# Designing a minibinder for the strand edge of an OB fold

How do you hold on to a protein by the edge of a β-sheet? The backbone offers hydrogen bonds, but one backbone looks much like another, so recognition also needs side chains that suit the surrounding mix of oily and charged groups. That is our problem with this target, an OB-fold nucleic acid binding domain protein from Burkholderiaceae.

Here is the target: MSEVQTNSQMWAAIDGTLTNDPHRRSPLQRTLRAKLSAIDAKGNEVSVRLITRATSPYYLDMLGFRNGDRVRVIGMMGISVNPVAGNPPHISIDVDSAVRLEGAERTKHTPFERLTERFKFWSTK

And here is our 80-residue starting binder: MKNKTRTIILKNKYETDKNKNVKITSILILIYPDGTIEETETERIIKLSDLEKVKEQDTLNFKKYAGKKLGEALEKAKAQ

In silico complex, binder last:
């Protein structure tokens, strides 16, 4: 067998809108869960599950977030295969950091900031 | 126009062949508020013995890059 071993890792930093309040499913669970509505690479709205561990320094901040807040999350992205064939996979982020955005008020900021140092660490010699 | 913050996704694909070489395909995707998408693809070939170190470095680089880039944009917006 001339099979090539393949695996992947994904990281994401996503801005999106919460569609529920961050919550624990029961008093015995130590993780916070929330759903984030975000836009994928094709412009489609997607629901992303957020999972935040109680050991995270952002755990208490997450408790203050509410349904409808715009938030920024950074973390490891995972895809859970749906056991029912044909159903779309579940997308989750194991939250490494999270902040609530203040996008409702914006000073005159131009979005045309130059990216002169685009990813040099991946293209170094 | 409303300022919407960028989405950043890094996908690393690791392909190990029978000769203990690993091809790393890195795809960095930036999604801007106006719907434009910027993709950067790079390839690297490393020895399998270096894979763990390279994975750790890539993870740290992404976290630093994304945290700074998105955090700096948010901080600049608040300061201005």
């Amino acid at each position: 067998m001339s099979e090539v071993q393949t695996n992947s890792q994904m990281w994401a930093a996503i801005d999106g809108t919460l569609t529920n309040d961050p919550h624990r499913r029961s008093p015995l669970q130590r993780t916070l869960r929330a759903k984030l509505s975000a836009i994928d690479a094709k412009g489609n709205e997607v629901s992303v599950r957020l999972i935040t561990r109680a050991t995270s320094p952002y755990y208490l901040d997450m408790l203050g977030f509410r349904n409808g807040d715009r938030v920024r999350v950074i973390g490891m992205m995972g895809i859970s295969v749906n056991p029912v064939a044909g159903n779309p996979p579940h997308i989750s982020i194991d939250v490494d950091s999270a902040v609530r955005l203040e996008g409702a008020e914006r000073t005159k900021h131009t979005p045309f900031e130059r990216l002169t140092e685009r990813f040099k660490f991946w293209s170094t010699k | 126009m409303k300022n919407k913050t960028r989405t950043i996704i890094l996908k690393n694909k690791y392909e190990t062949d029978k000769n203990k070489n690993v091809k790393i395909t890195s795809i960095l995707i930036l999604i801007y508020p106006d719907g434009t998408i910027e993709e950067t693809e790079t390839e690297r070939i490393i020895k399998l013995s270096d894979l763990e170190k390279v994975k750790e470095q890539d993870t740290l680089n992404f976290k630093k890059y994304a945290g700074k880039k998105l955090g700096e944009a948010l901080e600049k917006a608040k300061a201005q």

The binder's first strand pairs with the target's backbone from Q5 to A13, while its helix lies across target W11, R72 and D96. Every structure and binding outcome here is a prediction, with no experimental measurement behind it. Each candidate makes one or more swaps in the incumbent, the best binder so far.

## 1. T16N

Incorporating T16N is predicted not to alter affinity, so we keep threonine. Both residues pair this end of the first strand with target Q5 through the backbone, which probably leaves the side chain little say.

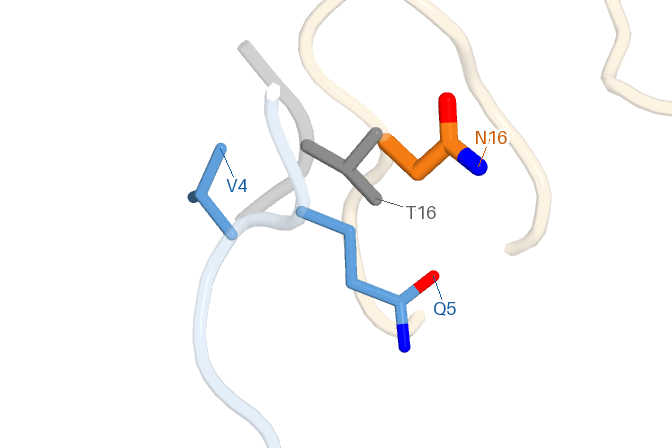
T16N beside target V4 and Q5, with the old side chain gray, the new one orange and target residues blue. The close-ups each come from a single predicted structure, whose polar contacts are dashed; the text counts only contacts that most of the models share.

## 2. T59R

Carrying T59R, the binder forms a stronger predicted interaction and becomes the incumbent. On the helix, threonine rests against target W11. Arginine preserves that contact and adds a salt bridge to target D96. Its length and positive charge seem to serve both neighbors.

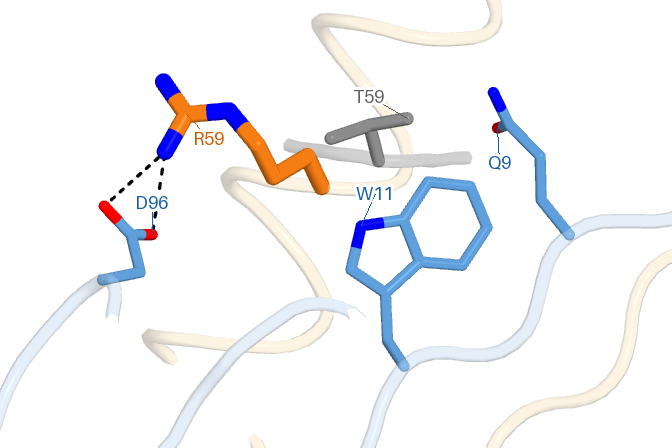
T59R with target Q9, W11 and D96.

## 3. Y14R

Bearing Y14R, the binder is expected to bind about as strongly, so tyrosine stays. In the first strand, it lies against target N7 and Q9. Arginine loses that packing as the pose shifts, but keeps the backbone bond to N7 and hydrogen-bonds to Q9, perhaps an even trade.

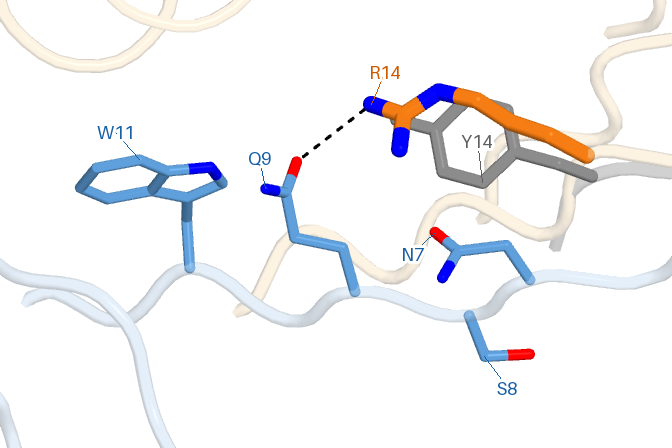
Y14R with target N7, S8, Q9 and W11.

## 4. Y14L

Incorporating Y14L is predicted to reduce affinity, and we drop it. Leucine also keeps the backbone bond and loses the packing against target N7 and Q9. Unlike arginine, it has no polar group to compensate, which may explain the difference.

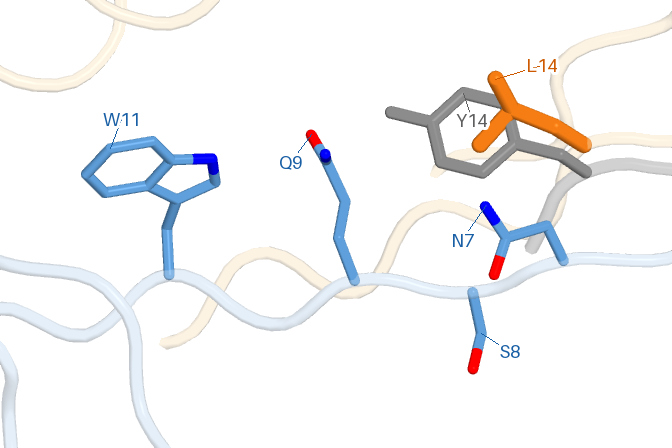
Y14L with target N7, S8, Q9 and W11.

## 5. P33L

Carrying P33L, the binder roughly matches the incumbent's predicted affinity and does not replace it. Neither side chain in this loop holds a consistent target contact. Elsewhere, binder Y14 picks up target S8, to no evident benefit.

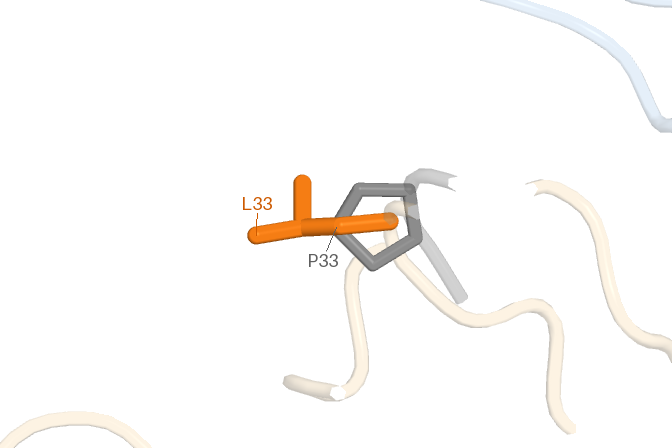
P33L, with no target residue near enough to draw.

## 6. R6G

Bearing R6G, the binder has essentially unchanged modelled affinity, so arginine remains. Glycine keeps this strand position's backbone bond to target D15 but gives up contact with target I39. New contacts may offset that: binder K4 makes a backbone hydrogen bond to target R70, and binder T5 meets target D15.

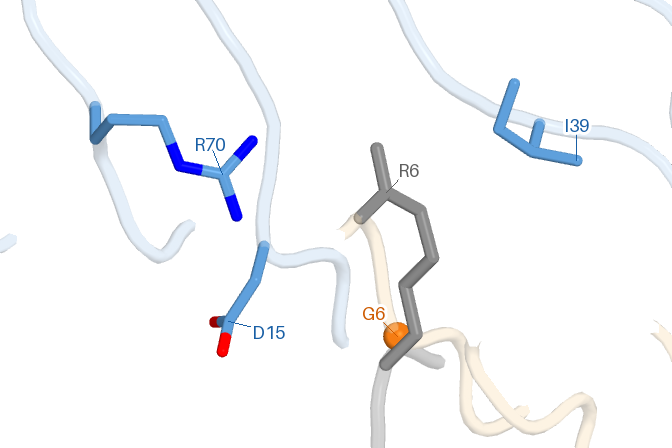
R6G with target D15, I39 and R70.

## 7. T7K

Incorporating T7K is expected to reduce affinity, so we leave it behind. Threonine, in the first strand, only grazes target A13, I14 and I39; lysine grazes these and D40. But binder residue 6 loses its backbone bond to target D15, and binder I31 and I37 let go of target A41. A long, charged chain may sit poorly beside this largely nonpolar patch.

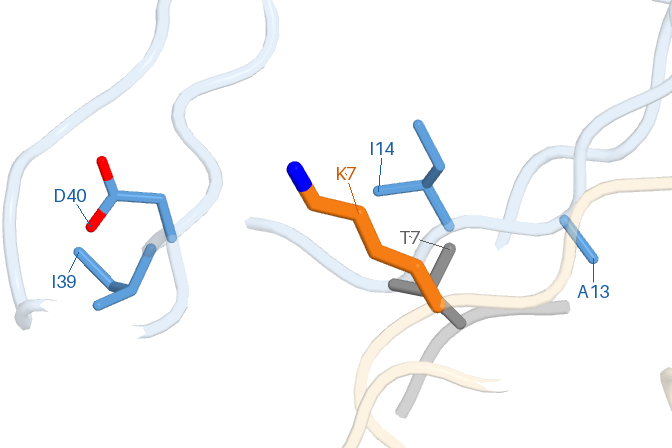
T7K with target A13, I14, I39 and D40.

## 8. F62I

Carrying F62I, the binder forms a weaker predicted interaction, and phenylalanine stays. From the helix, its ring spans target W11, A12, A13 and I74. Isoleucine keeps W11 and finds target F121 but loses the rest. Apparently the smaller, branched chain cannot cover this hydrophobic surface.

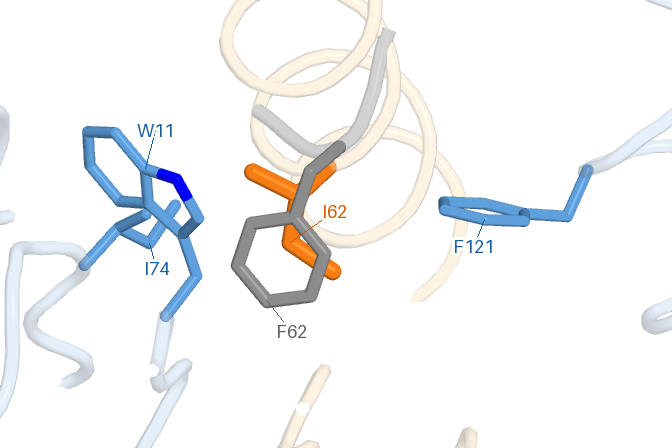
F62I with target W11, I74 and F121, the old binder laid onto the new pose.

## 9. E15I

Bearing E15I, the binder is predicted to bind about as before, so the incumbent stands. The strand's glutamate leans on target T6, whereas isoleucine merely brushes target V4, Q5 and T6. The pose moves and binder K18 meets target S2, possibly balancing the loss.

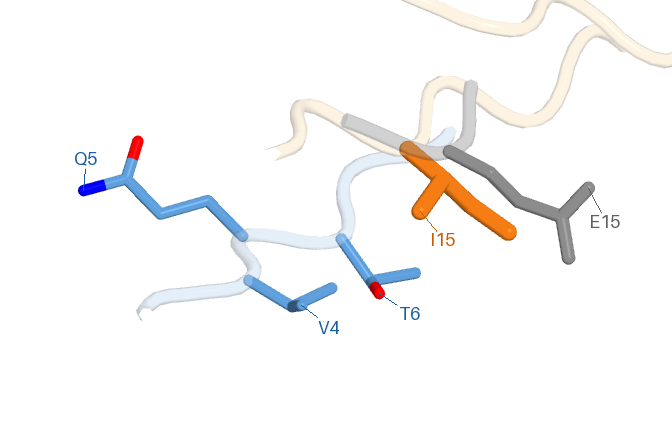
E15I with target V4, Q5 and T6.

## 10. L70W

Incorporating L70W leaves computed affinity about the same, and we keep leucine, which sits on the helix against target R72. In a shifted pose, tryptophan contacts target A13, I14, R72 and I74, with a backbone hydrogen bond to R72. You might expect that to help; the contacts don't explain the tie.

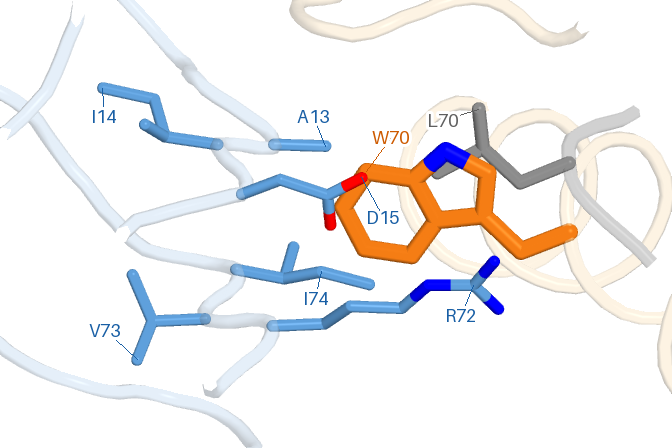
L70W with target A13, I14, D15, R72, V73 and I74.

## 11. I31T

Carrying I31T, the binder about equals the incumbent in predicted strength, so isoleucine stays. Either side chain reaches target A41 from the second strand, suggesting that a smaller branched residue suffices. Binder I9 also gains contact with target A12.

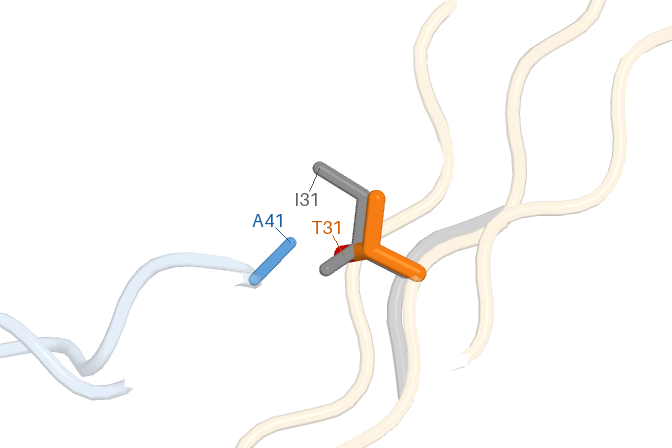
I31T with target A41, the old binder laid onto the new pose.

## 12. K55N

Bearing K55N, the binder is predicted to bind far less strongly, and we discard the swap. The helix's lysine lies against target Q9. With asparagine there is no reliable pose from which to read contacts. Lysine's reach may matter, but that contact hardly explains so large a loss.

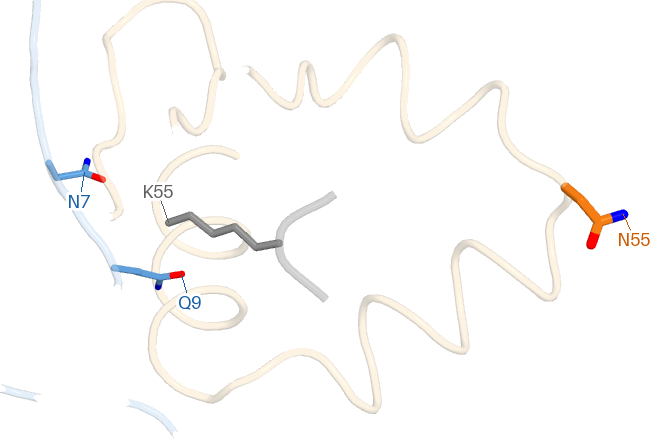
K55N with target N7 and Q9, the variant laid onto the earlier design's pose.

## 13. K63H

Incorporating K63H is not expected to alter affinity, so lysine remains. It touches target D96 from the helix and forms a salt bridge with it. Histidine loses the bridge but contacts both D96 and target I74, so added packing may stand in for charge pairing.

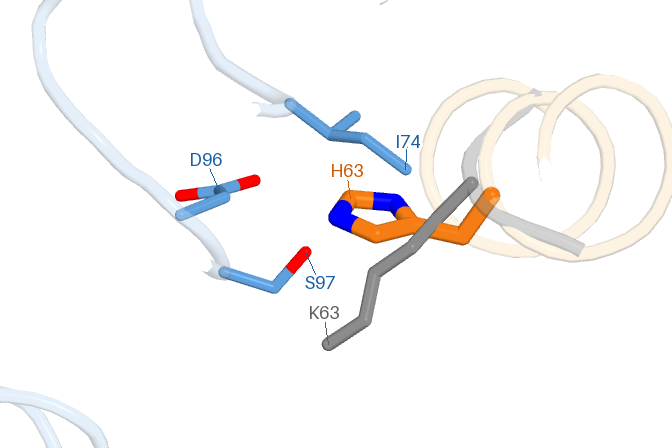
K63H with target I74, D96 and S97, the old binder laid onto the new pose.

## 14. G67N

Carrying G67N, the binder forms a stronger modelled interaction and takes over as incumbent. Glycine has no lasting target contact from this helix position, and asparagine only skims target R72 and I74. The benefit may be indirect: the pose shifts, and binder R59 now nestles against target D96.

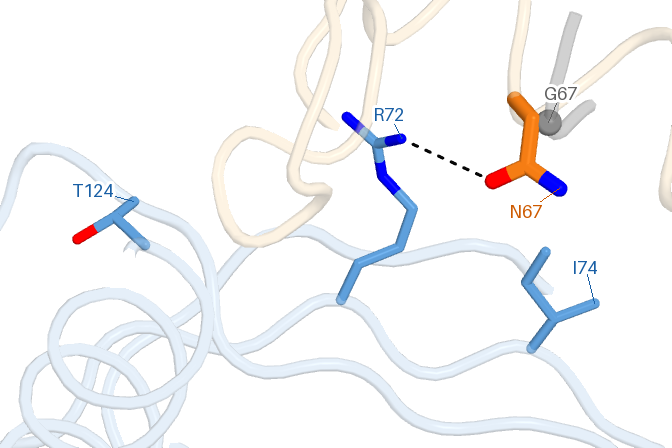
G67N with target R72, I74 and T124.

## 15. R6K

Bearing R6K, the binder holds the target with similar predicted strength, and we retain arginine. The pose shifts, and lysine, like glycine, loses target I39 while keeping the backbone bond to target D15. Strand pairing seems to be what counts here.

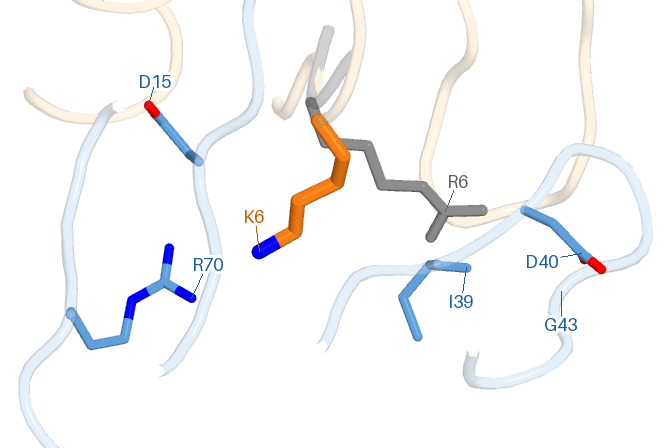
R6K with target D15, I39, D40, G43 and R70.

## 16. E15S+F62I+N67Q

Incorporating E15S+F62I+N67Q is predicted to reduce affinity sharply, so none goes forward. On the strand, serine replaces packing against target V4 and T6 with a hydrogen bond to T6. On the helix, isoleucine again trades target A12, A13 and I74 for F121, while glutamine lightly touches target Y58, I74 and S97, leaving R72. The pose shifts: binder A66 gains target I74, and binder L70 loses target A13 and D15. F62I hurts alone and probably contributes, but we cannot apportion the larger loss.

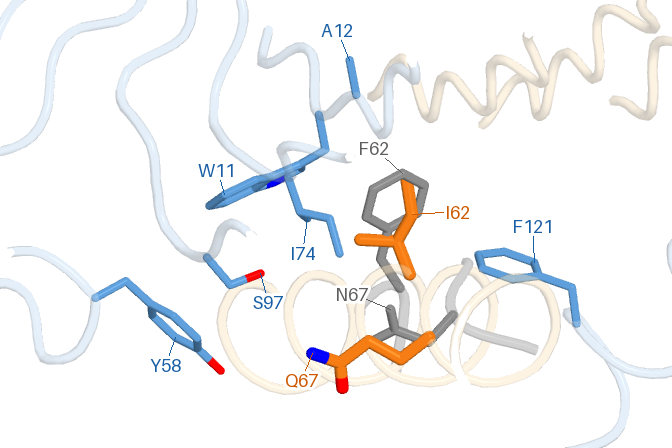
F62I+N67Q with target W11, A12, Y58, I74, S97 and F121, the old binder laid onto the new pose.

## 17. T5R+T7I+G71D

Carrying T5R+T7I+G71D, the binder forms a stronger predicted interaction and becomes the incumbent. In the loop, where threonine has no stable contact, arginine lies along target I39, D40 and A41, hydrogen-bonding to the backbone of D40 and A41. On the strand, isoleucine turns a glancing touch into hydrophobic packing against target I14. On the helix, aspartate forms a salt bridge with target R72, which glycine scarcely reaches, although binder L70 loses its backbone hydrogen bond to R72. Each swap makes chemical sense, but none is tested alone.

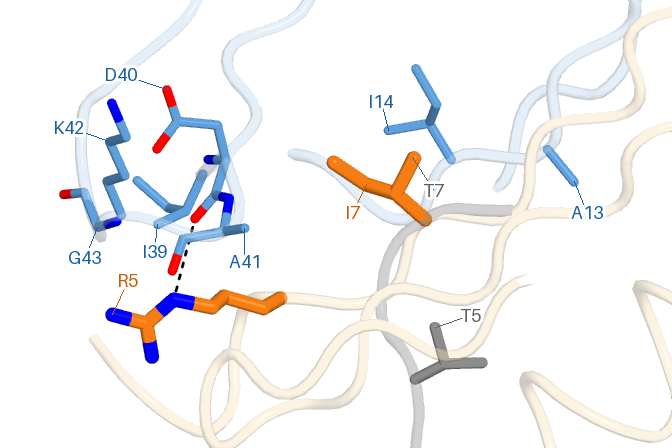
T5R+T7I with target A13, I14 and I39 through G43.

## What this target wants

Our best design overall is candidate 17, which carries T5R+T7I+T59R+G67N+G71D and is predicted to bind far better than the start.

Here is its sequence: MKNKRRIIILKNKYETDKNKNVKITSILILIYPDGTIEETETERIIKLSDLEKVKEQDRLNFKKYANKKLDEALEKAKAQ

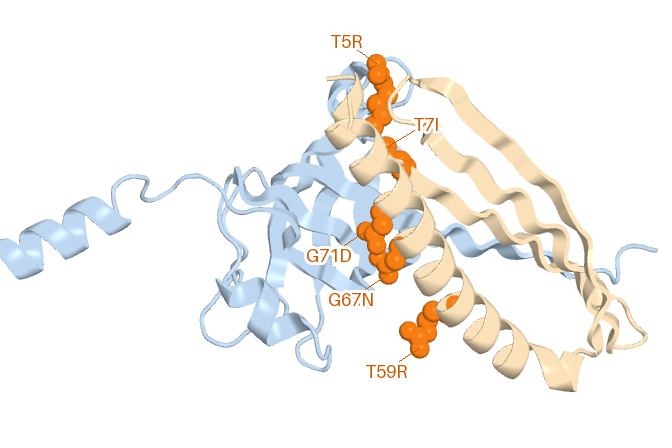
The final complex, with the target pale blue, the binder pale orange and side chains that differ from the start as orange spheres.

So what do the predictions favor? The foundation is a strand whose positions 6, 8, 10, 12, 14 and 16 pair with the target's backbone from D15 to Q5. Binder positions 6 and 16 tolerate the side chains tried, while 14 prefers a long one with a polar tip, tyrosine or arginine, over leucine.

On the binder's helix, the predictions favor an aromatic ring at 62 over target W11 and I74, arginine at 59 reaching target D96, and lysine at 55 beside target Q9. They also favor asparagine at 67, which hydrogen-bonds to target R72 in the final model. Binder R5, I7 and D71 are favored as a set, offering hydrogen bonds to exposed target backbone, a hydrophobic partner for target I14 and a countercharge for target R72.

Finally, the predictions argue against lysine at binder position 7, isoleucine at 62 and especially asparagine at 55. And as tryptophan at 70 shows us, touching more of the target need not raise predicted affinity.